Engineer: The target is a PEGA domain-containing protein from Pseudomonadota, possibly a single domain of it. Its sequence is: MEYVKITFPTNRLVYIDGEQNGCTNEVLRVDAGSHIFELGNLENYRPSSRKVLVQDTTVLEPLEIAFYRKDA

The starting design is an 89-residue minibinder: NLSEEDKEVIIRRLRAALRFLRFARKVKYYKSKEGIIIVKIKLEAVLKDLSPEAREQVKIQIKGGNLNEKDNINDLIEIIEQELKKLEQ

Co-folded model of the target and the binder:
């Protein structure tokens, strides 16, 4: 059981391996291993996805995975 | 699926919401708790007009607590624009 925090300026749906799983800016639970992270709906963020190896995390020290707005 | 009459009603309501959001951005409703609540109330009225994914996304964005509420109102505008584009095709 690992812990991640996907960060973004607004609260967005988070998809992990294509499955909806919580929101940005909150601590989420995920199994150990490589996962593909994406945000939901609007394609106004970069990168479009991130493949990240998740290991050695705690609820107090979650892995932070940042997404950024695309400039208009 | 939707009749053309039902689609036109939805388009009209979403266009009104879009016009409201653009006004709310102009007068900076994102700068106050009161303004954020007004945006929430207006968007709650059109949730049923949105596709399932957009509806769920808008629900979390109108609860408040975004790190950047100006970015949030821009997100909401883009979501409504995207939904309208799909309906008008």
């Amino acid at each position: 059981m690992e812990y991640v925090k996907i960060t973004f300026p607004t609260n967005r749906l988070v998809y992990i391996d294509g499955e909806q799983n919580g929101c940005t800016n909150e601590v989420l639970r995920v199994d150990a291993g490589s996962h593909i992270f994406e945000l939901g709906n609007l394609e106004n963020y970069r990168p479009s996805s991130r493949k990240v190896l998740v290991q050695d995390t705690t609820v107090l020290e979650p892995l932070e995975i940042a997404f950024y707005r695309k400039d208009a | 699926n939707l009749s053309e009459e039902d689609k036109e009603v939805i388009i009209r309501r979403l266009r009104a919401a879009l016009r409201f959001l653009r006004f709310a951005r102009k007068v900076k409703y994102y700068k106050s708790k009161e303004g954020i609540i007004i945006v929430k109330i207006k968007l709650e009225a059109v949730l049923k007009d949105l596709s399932p994914e957009a509806r769920e996304q808008v629900k979390i964005q109108i609860k408040g607590g975004n790190l950047n509420e100006k970015d949030n109102i821009n997100d909401l505008i883009e979501i409504i624009e995207q939904e309208l584009k799909k309906l008008e095709q």

Where does it sit on the target?

Analyst: Binder helices 3 and 4 and the loop between them cover target loops around Asn11, Leu42 and Arg69, along with the strand residues Leu13, Tyr15 and Gln20. All structures and binding outcomes here are computed, and none is measured.

Engineer: The first step is Gly64Lys in the binder. What happens?

Analyst: Predicted binding is weaker. The glycine, on helix 3, only grazes target Asn11. Lysine adds a salt bridge to target Glu26 and a backbone hydrogen bond to Asn11, while binder Asp71 loses its backbone bond to target Arg69. These mixed changes don't clearly explain the decline. The starting design remains the current lead.

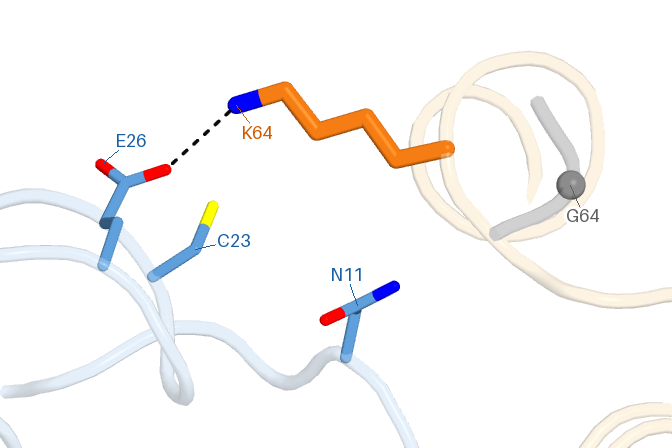
Gly64Lys, with the old residue in gray, the new in orange, and target Asn11, Cys23 and Glu26 in blue. Each close-up shows one of several predicted models, with close polar atoms joined by dashes; the text follows the consensus of the predictions, so the two can differ.

Engineer: What about Asp75Val, on helix 4?

Analyst: The calculation strongly disfavors it and finds no reliable pose. The aspartate forms salt bridges with target Arg12 and Arg69 and hydrogen bonds with Thr10 and Asn44. Valine's hydrocarbon side chain can make none of these, which probably explains the loss.

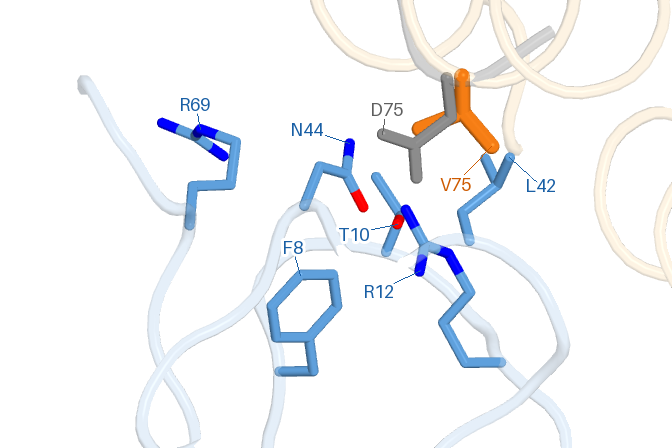
Asp75Val among target Thr10, Arg12, Leu42, Asn44 and Arg69.

Engineer: And Glu53Ser/Glu56Arg/Ile79Met together?

Analyst: That design is predicted to bind far worse, and its placement is uncertain. In the current lead, Glu53 hydrogen-bonds to target Tyr15 and the Asn41 backbone, Glu56 bonds to target Gln20, and Ile79 rests on target Leu42. Shortening the first, reversing the second's charge or reshaping the third could each be responsible.

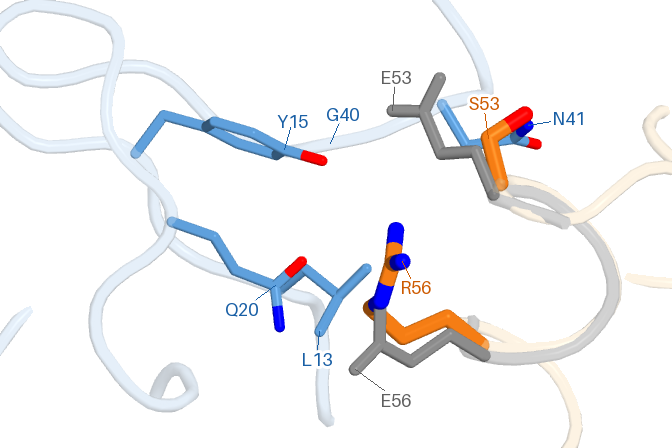
Glu53Ser/Glu56Arg overlaid on the earlier pose, near target Leu13, Tyr15, Gln20 and Asn41.

Engineer: How does Gln57Leu/Gly65Leu/Asn74Asp fare?

Analyst: The modelled interface deteriorates sharply, leaving no dependable pose. Gln57, on helix 3, hydrogen-bonds to the target backbone at Asn11 and Leu13, which a leucine side chain cannot do. Binder Gly65 and Asn74 hardly reach the target, so losing the glutamine is the likeliest cause, though this step doesn't isolate it.

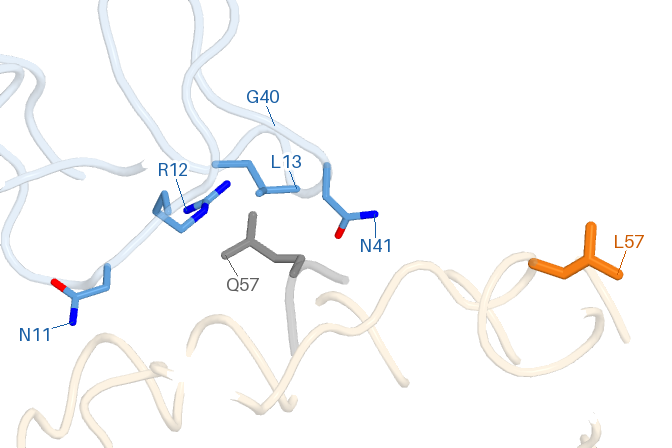
Gln57Leu overlaid on the earlier pose, beside target Asn11, Arg12, Leu13 and Asn41.

Engineer: What does Ile79Ser do?

Analyst: Its predicted effect is strongly negative, and the binder can't be placed with confidence. Ile79 makes a hydrophobic contact from helix 4 to target Leu42. Serine is presumably too small and polar to cover that leucine.

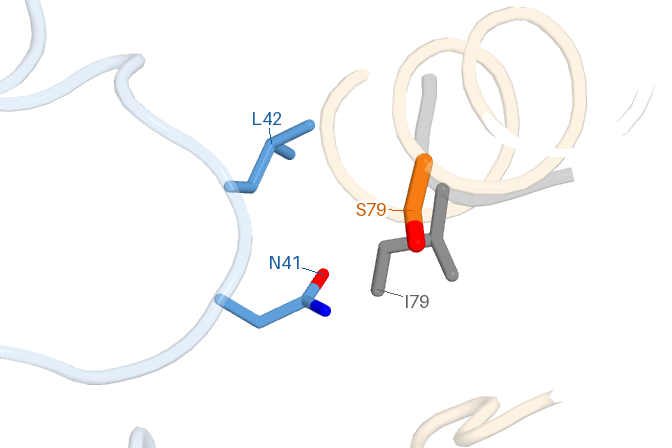
Ile79Ser overlaid on the earlier pose, with target Asn41 and Leu42.

Engineer: And its neighbor, with Glu78Tyr?

Analyst: Predicted binding is much weaker, with no trustworthy pose. Glu78 lies against target Leu42 and pairs with Arg69. Tyrosine removes the negative charge and adds a bulky ring, and either could be the problem.

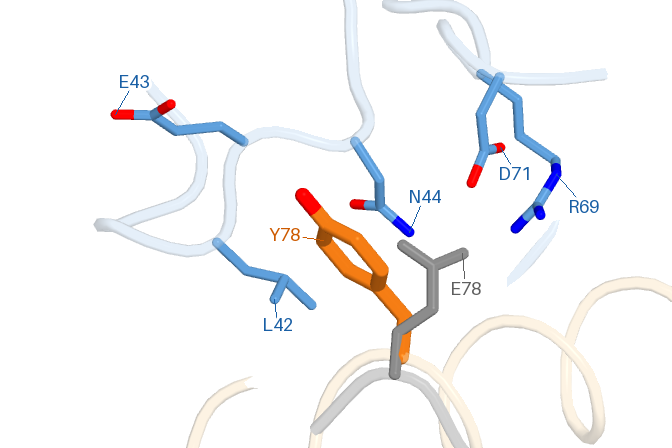
Glu78Tyr near target Leu42, Asn44 and Arg69.

Engineer: What happens with Leu67Phe, in the binder's loop?

Analyst: The modelled interface deteriorates greatly. Leu67 touches target Pro9 and Asn25 and shares a backbone hydrogen bond with Pro9. Phenylalanine holds no lasting contact. Binder Asn68 also loses its backbone bond to Pro9, and Asp75 its salt bridge to target Arg12, suggesting a disturbance that spreads beyond the loop.

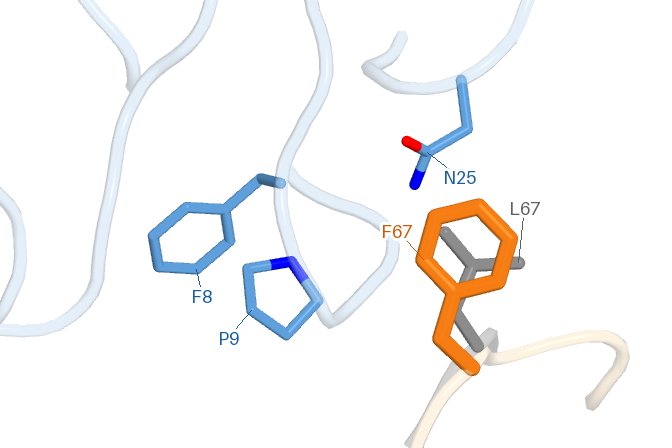
Leu67Phe with target Phe8, Pro9 and Asn25.

Engineer: How about Ala54Leu, on helix 3?

Analyst: It is heavily disfavored by the calculation, and no convincing complex emerges. The alanine just brushes target Asn41. There may be too little room there for anything as large as leucine.

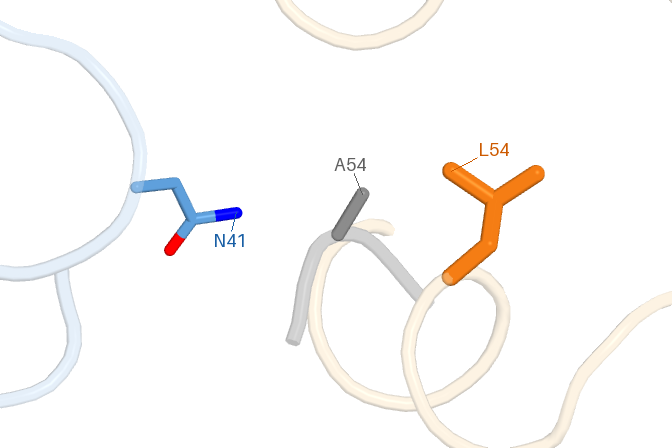
Ala54Leu beside target Asn41.

Engineer: What comes of Leu67Asn?

Analyst: It is predicted to bind worse. Asparagine only skims target Pro9, giving up leucine's packing and backbone bond, although binder Asn68 now leans on that proline. Leucine appears to seat this loop better than either the polar or the aromatic replacement.

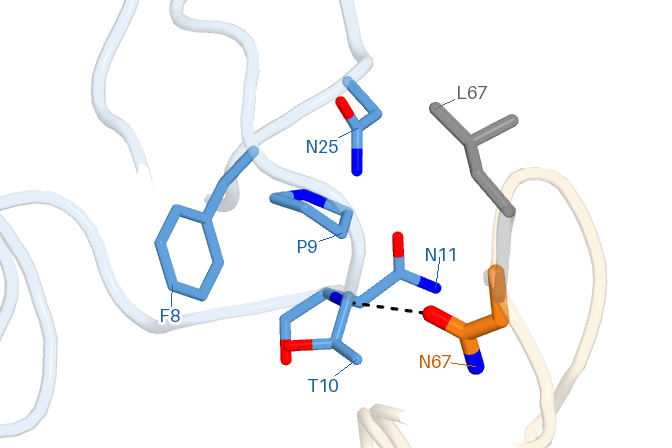
Leu67Asn near target Pro9, Thr10, Asn11 and Asn25.

Engineer: And Gln57Tyr?

Analyst: The predicted effect is large and negative, with the pose left unresolved. Besides bonding to the target backbone, glutamine fits against target Arg12, Leu13 and Asn41. Tyrosine can hydrogen-bond too, but its rigid ring probably can't reproduce the amide's geometry.

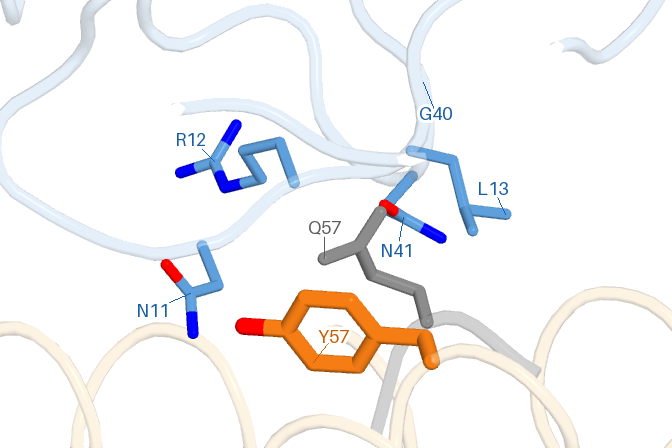
Gln57Tyr among target Asn11, Arg12, Leu13 and Asn41.

Engineer: What is the result of Ile79Tyr?

Analyst: Predicted binding is far weaker, again without a reliable pose. Since serine also fares badly, the contact with target Leu42 seems to call for a medium-sized hydrophobic side chain. The starting design is still the current lead.

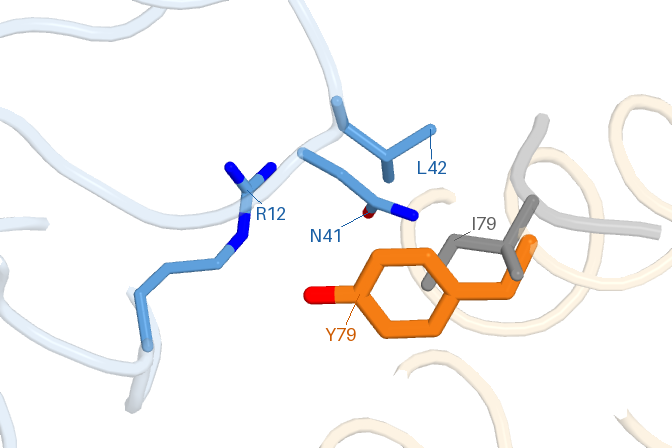
Ile79Tyr with target Arg12, Asn41 and Leu42.

Engineer: How does Glu56Asp/Gln61Trp/Gly64Lys fare?

Analyst: The modelled interface improves, and this becomes the current lead. Asp56 keeps the contact with target Leu13 but lacks the Gln20 hydrogen bond in this model. Where Gln61 made only glancing contact, Trp61 lies against target Asn11 and bonds to its backbone. Lys64 also meets Asn11 and pairs with target Glu26. Meanwhile, the binder's loop gives up its backbone bonds to target Pro9. Gly64Lys alone was disfavored, so context evidently matters, but no single mutation can take the credit.

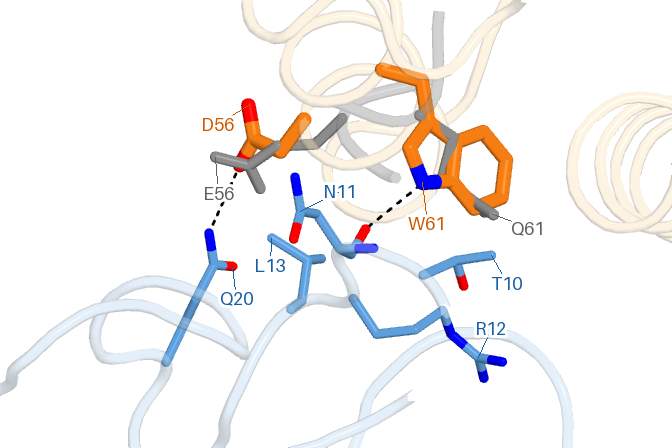
Glu56Asp/Gln61Trp with target Asn11, Arg12, Leu13 and Gln20.

Engineer: On that design, what does Asn74Ile do?

Analyst: Its predicted effect is negative. Asn74 has no stable target contact, and isoleucine scarcely reaches target Arg69. Binder Asn66 loses a hydrogen bond to target Asn11 while Asp75 gains one to target Thr10, so the contacts offer no clear explanation.

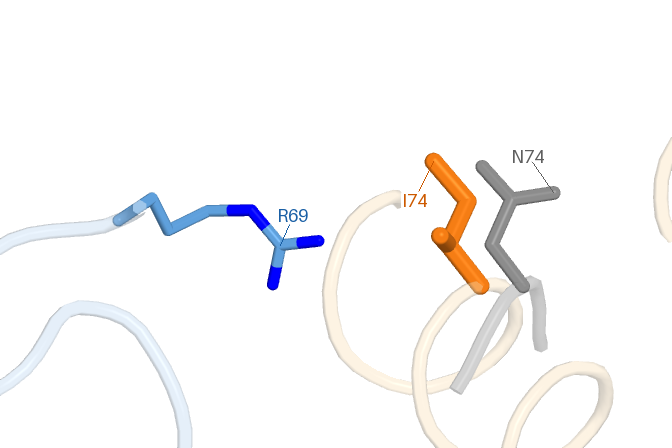
Asn74Ile beside target Arg69.

Engineer: What about Gln57Val?

Analyst: It is predicted to bind much worse, with no credible placement. Valine is short and nonpolar, unable to supply glutamine's bonds to the target backbone at Asn11 and Leu13. Together with the leucine and tyrosine variants, that points to a need for the amide.

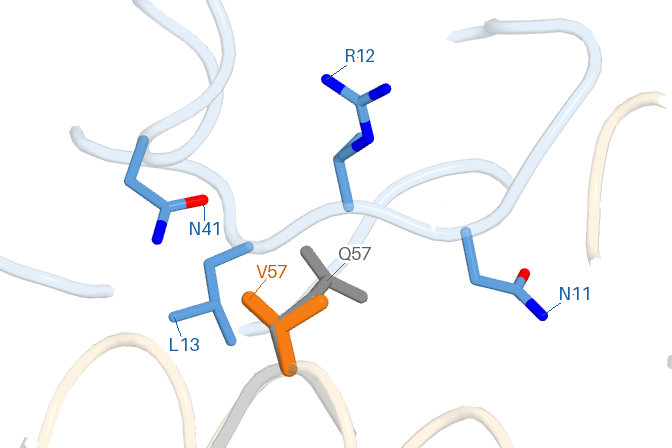
Gln57Val among target Asn11, Arg12, Leu13 and Asn41.

Engineer: And Asp75Trp?

Analyst: The calculation strongly disfavors it and can't settle on a pose. In the current lead, Asp75 pairs with target Arg69, bonds to Asn44 and touches Leu42. Both small valine and large tryptophan do badly here, which implicates the missing carboxylate more than size alone.

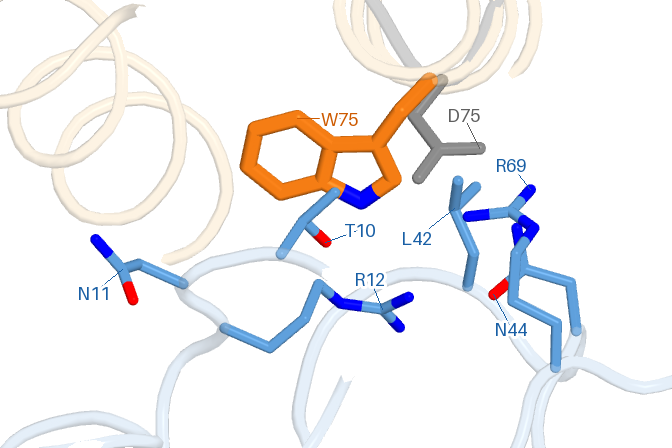
Asp75Trp overlaid on the earlier pose, near target Arg12, Leu42, Asn44 and Arg69.

Engineer: What happens with Glu78Asp?

Analyst: Predicted binding is stronger, so the mutation joins the current lead. By now Glu78 only rests on target Leu42, without its earlier salt bridge, and aspartate does the same. It keeps the charge on a shorter, less flexible side chain, but the contacts don't reveal why that helps.

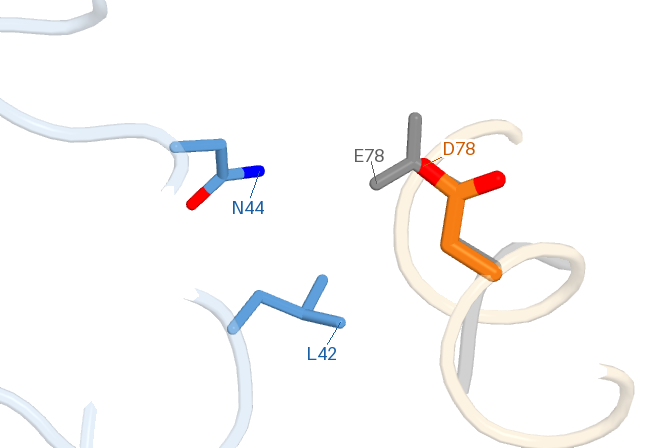
Glu78Asp with target Leu42 and Asn44.

Engineer: How about Asp71Leu, on binder helix 4?

Analyst: The modelled interface deteriorates badly. Leucine touches target Thr10 and Arg69 but can't replace aspartate's salt bridge to that arginine. Binder Ala54 and Gln82 also lose hydrogen bonds to target Asn41, so the charge pair may help position the whole binder.

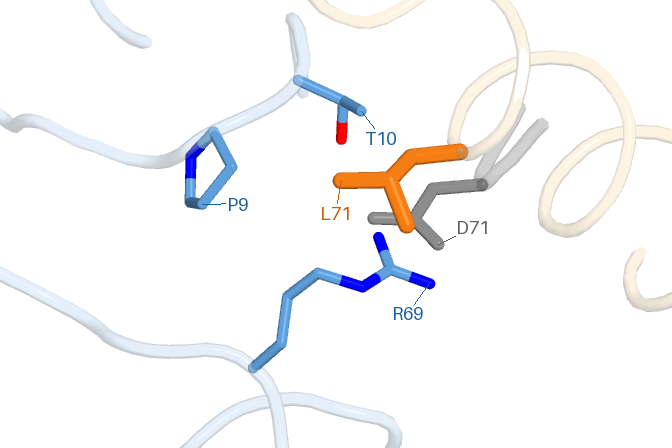
Asp71Leu near target Pro9, Thr10 and Arg69.

Engineer: What does Ile60Leu do, on helix 3?

Analyst: It is predicted to bind worse. Leucine keeps the contacts with target Asn11 and Leu13 and adds Cys23. Among other shifts, however, binder Glu53 trades its hydrogen bond to target Tyr15 for one to Asn41, Ala54 loses its bond to Asn41, and Asp56 leaves Leu13. The different branching may nudge the helix.

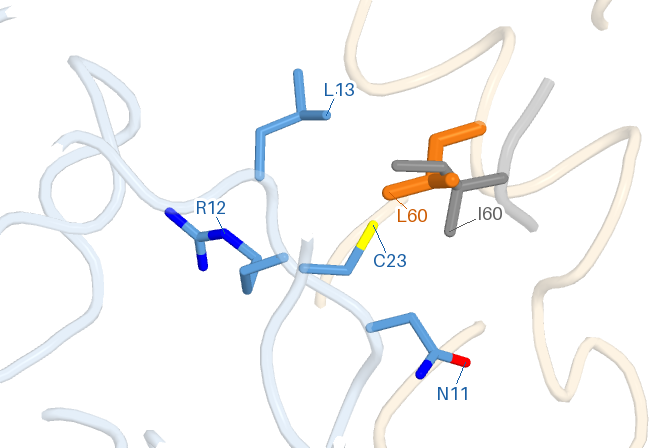
Ile60Leu among target Asn11, Arg12, Leu13 and Cys23.

Engineer: And Asn72Val, on helix 4?

Analyst: The predicted effect is positive, and the mutation is kept. Both side chains sit against target Thr10, where valine may better suit the threonine's methyl group. Elsewhere, binder Glu53 gains contact with target Gly40, while Ile60 and Asn66 stop packing against target Asn11, so that explanation is tentative.

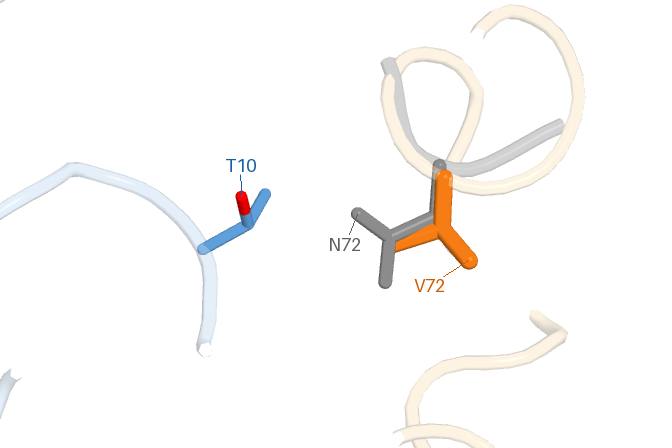
Asn72Val beside target Thr10.

Engineer: Which design comes out best overall?

Analyst: The one carrying Glu56Asp/Gln61Trp/Gly64Lys/Asn72Val/Glu78Asp. It has a confidently modelled interface and is predicted to bind far better than the start. Its sequence is: NLSEEDKEVIIRRLRAALRFLRFARKVKYYKSKEGIIIVKIKLEAVLKDLSPEARDQVKIWIKKGNLNEKDVINDLIDIIEQELKKLEQ

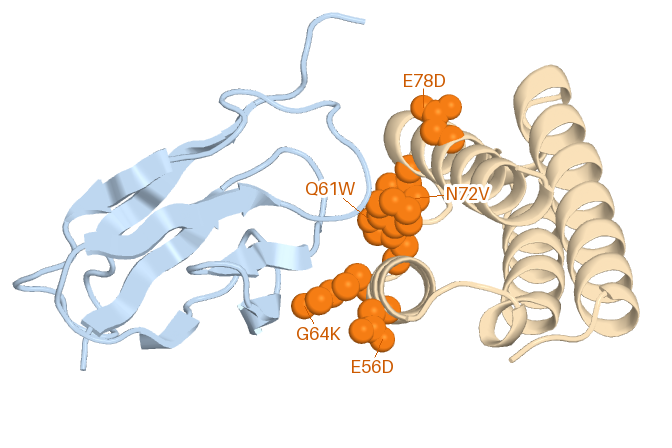
The final complex, with the target in pale blue, the binder in pale orange and the mutated side chains as orange spheres.

Engineer: So what does this target want from a binder?

Analyst: The predictions favor well-matched polar groups with compact hydrophobic packing around them. Binder Gln57 offers an amide to the target backbone at Asn11 and Leu13. Binder Asp71 and Asp75 supply negative charge to target Arg69, with Asp75 also reaching Arg12 and Asn44. Isoleucine is preferred at binder positions 60 and 79, against target Leu13 and Leu42 respectively, as are valine at 72 against Thr10 and a short acid at 78. Binder Asp56, Trp61 and Lys64 are favored as a set, and in the final model they engage target Gln20, Asn11 and Glu26, while binder Glu53 bonds to target Tyr15.

The calculations disfavor replacing the amide at 57 or the acids at 71 and 75, enlarging Ala54, putting tyrosine at 78 or 79, or shrinking 79 to serine. In the starting loop, they also prefer Leu67 to phenylalanine or asparagine.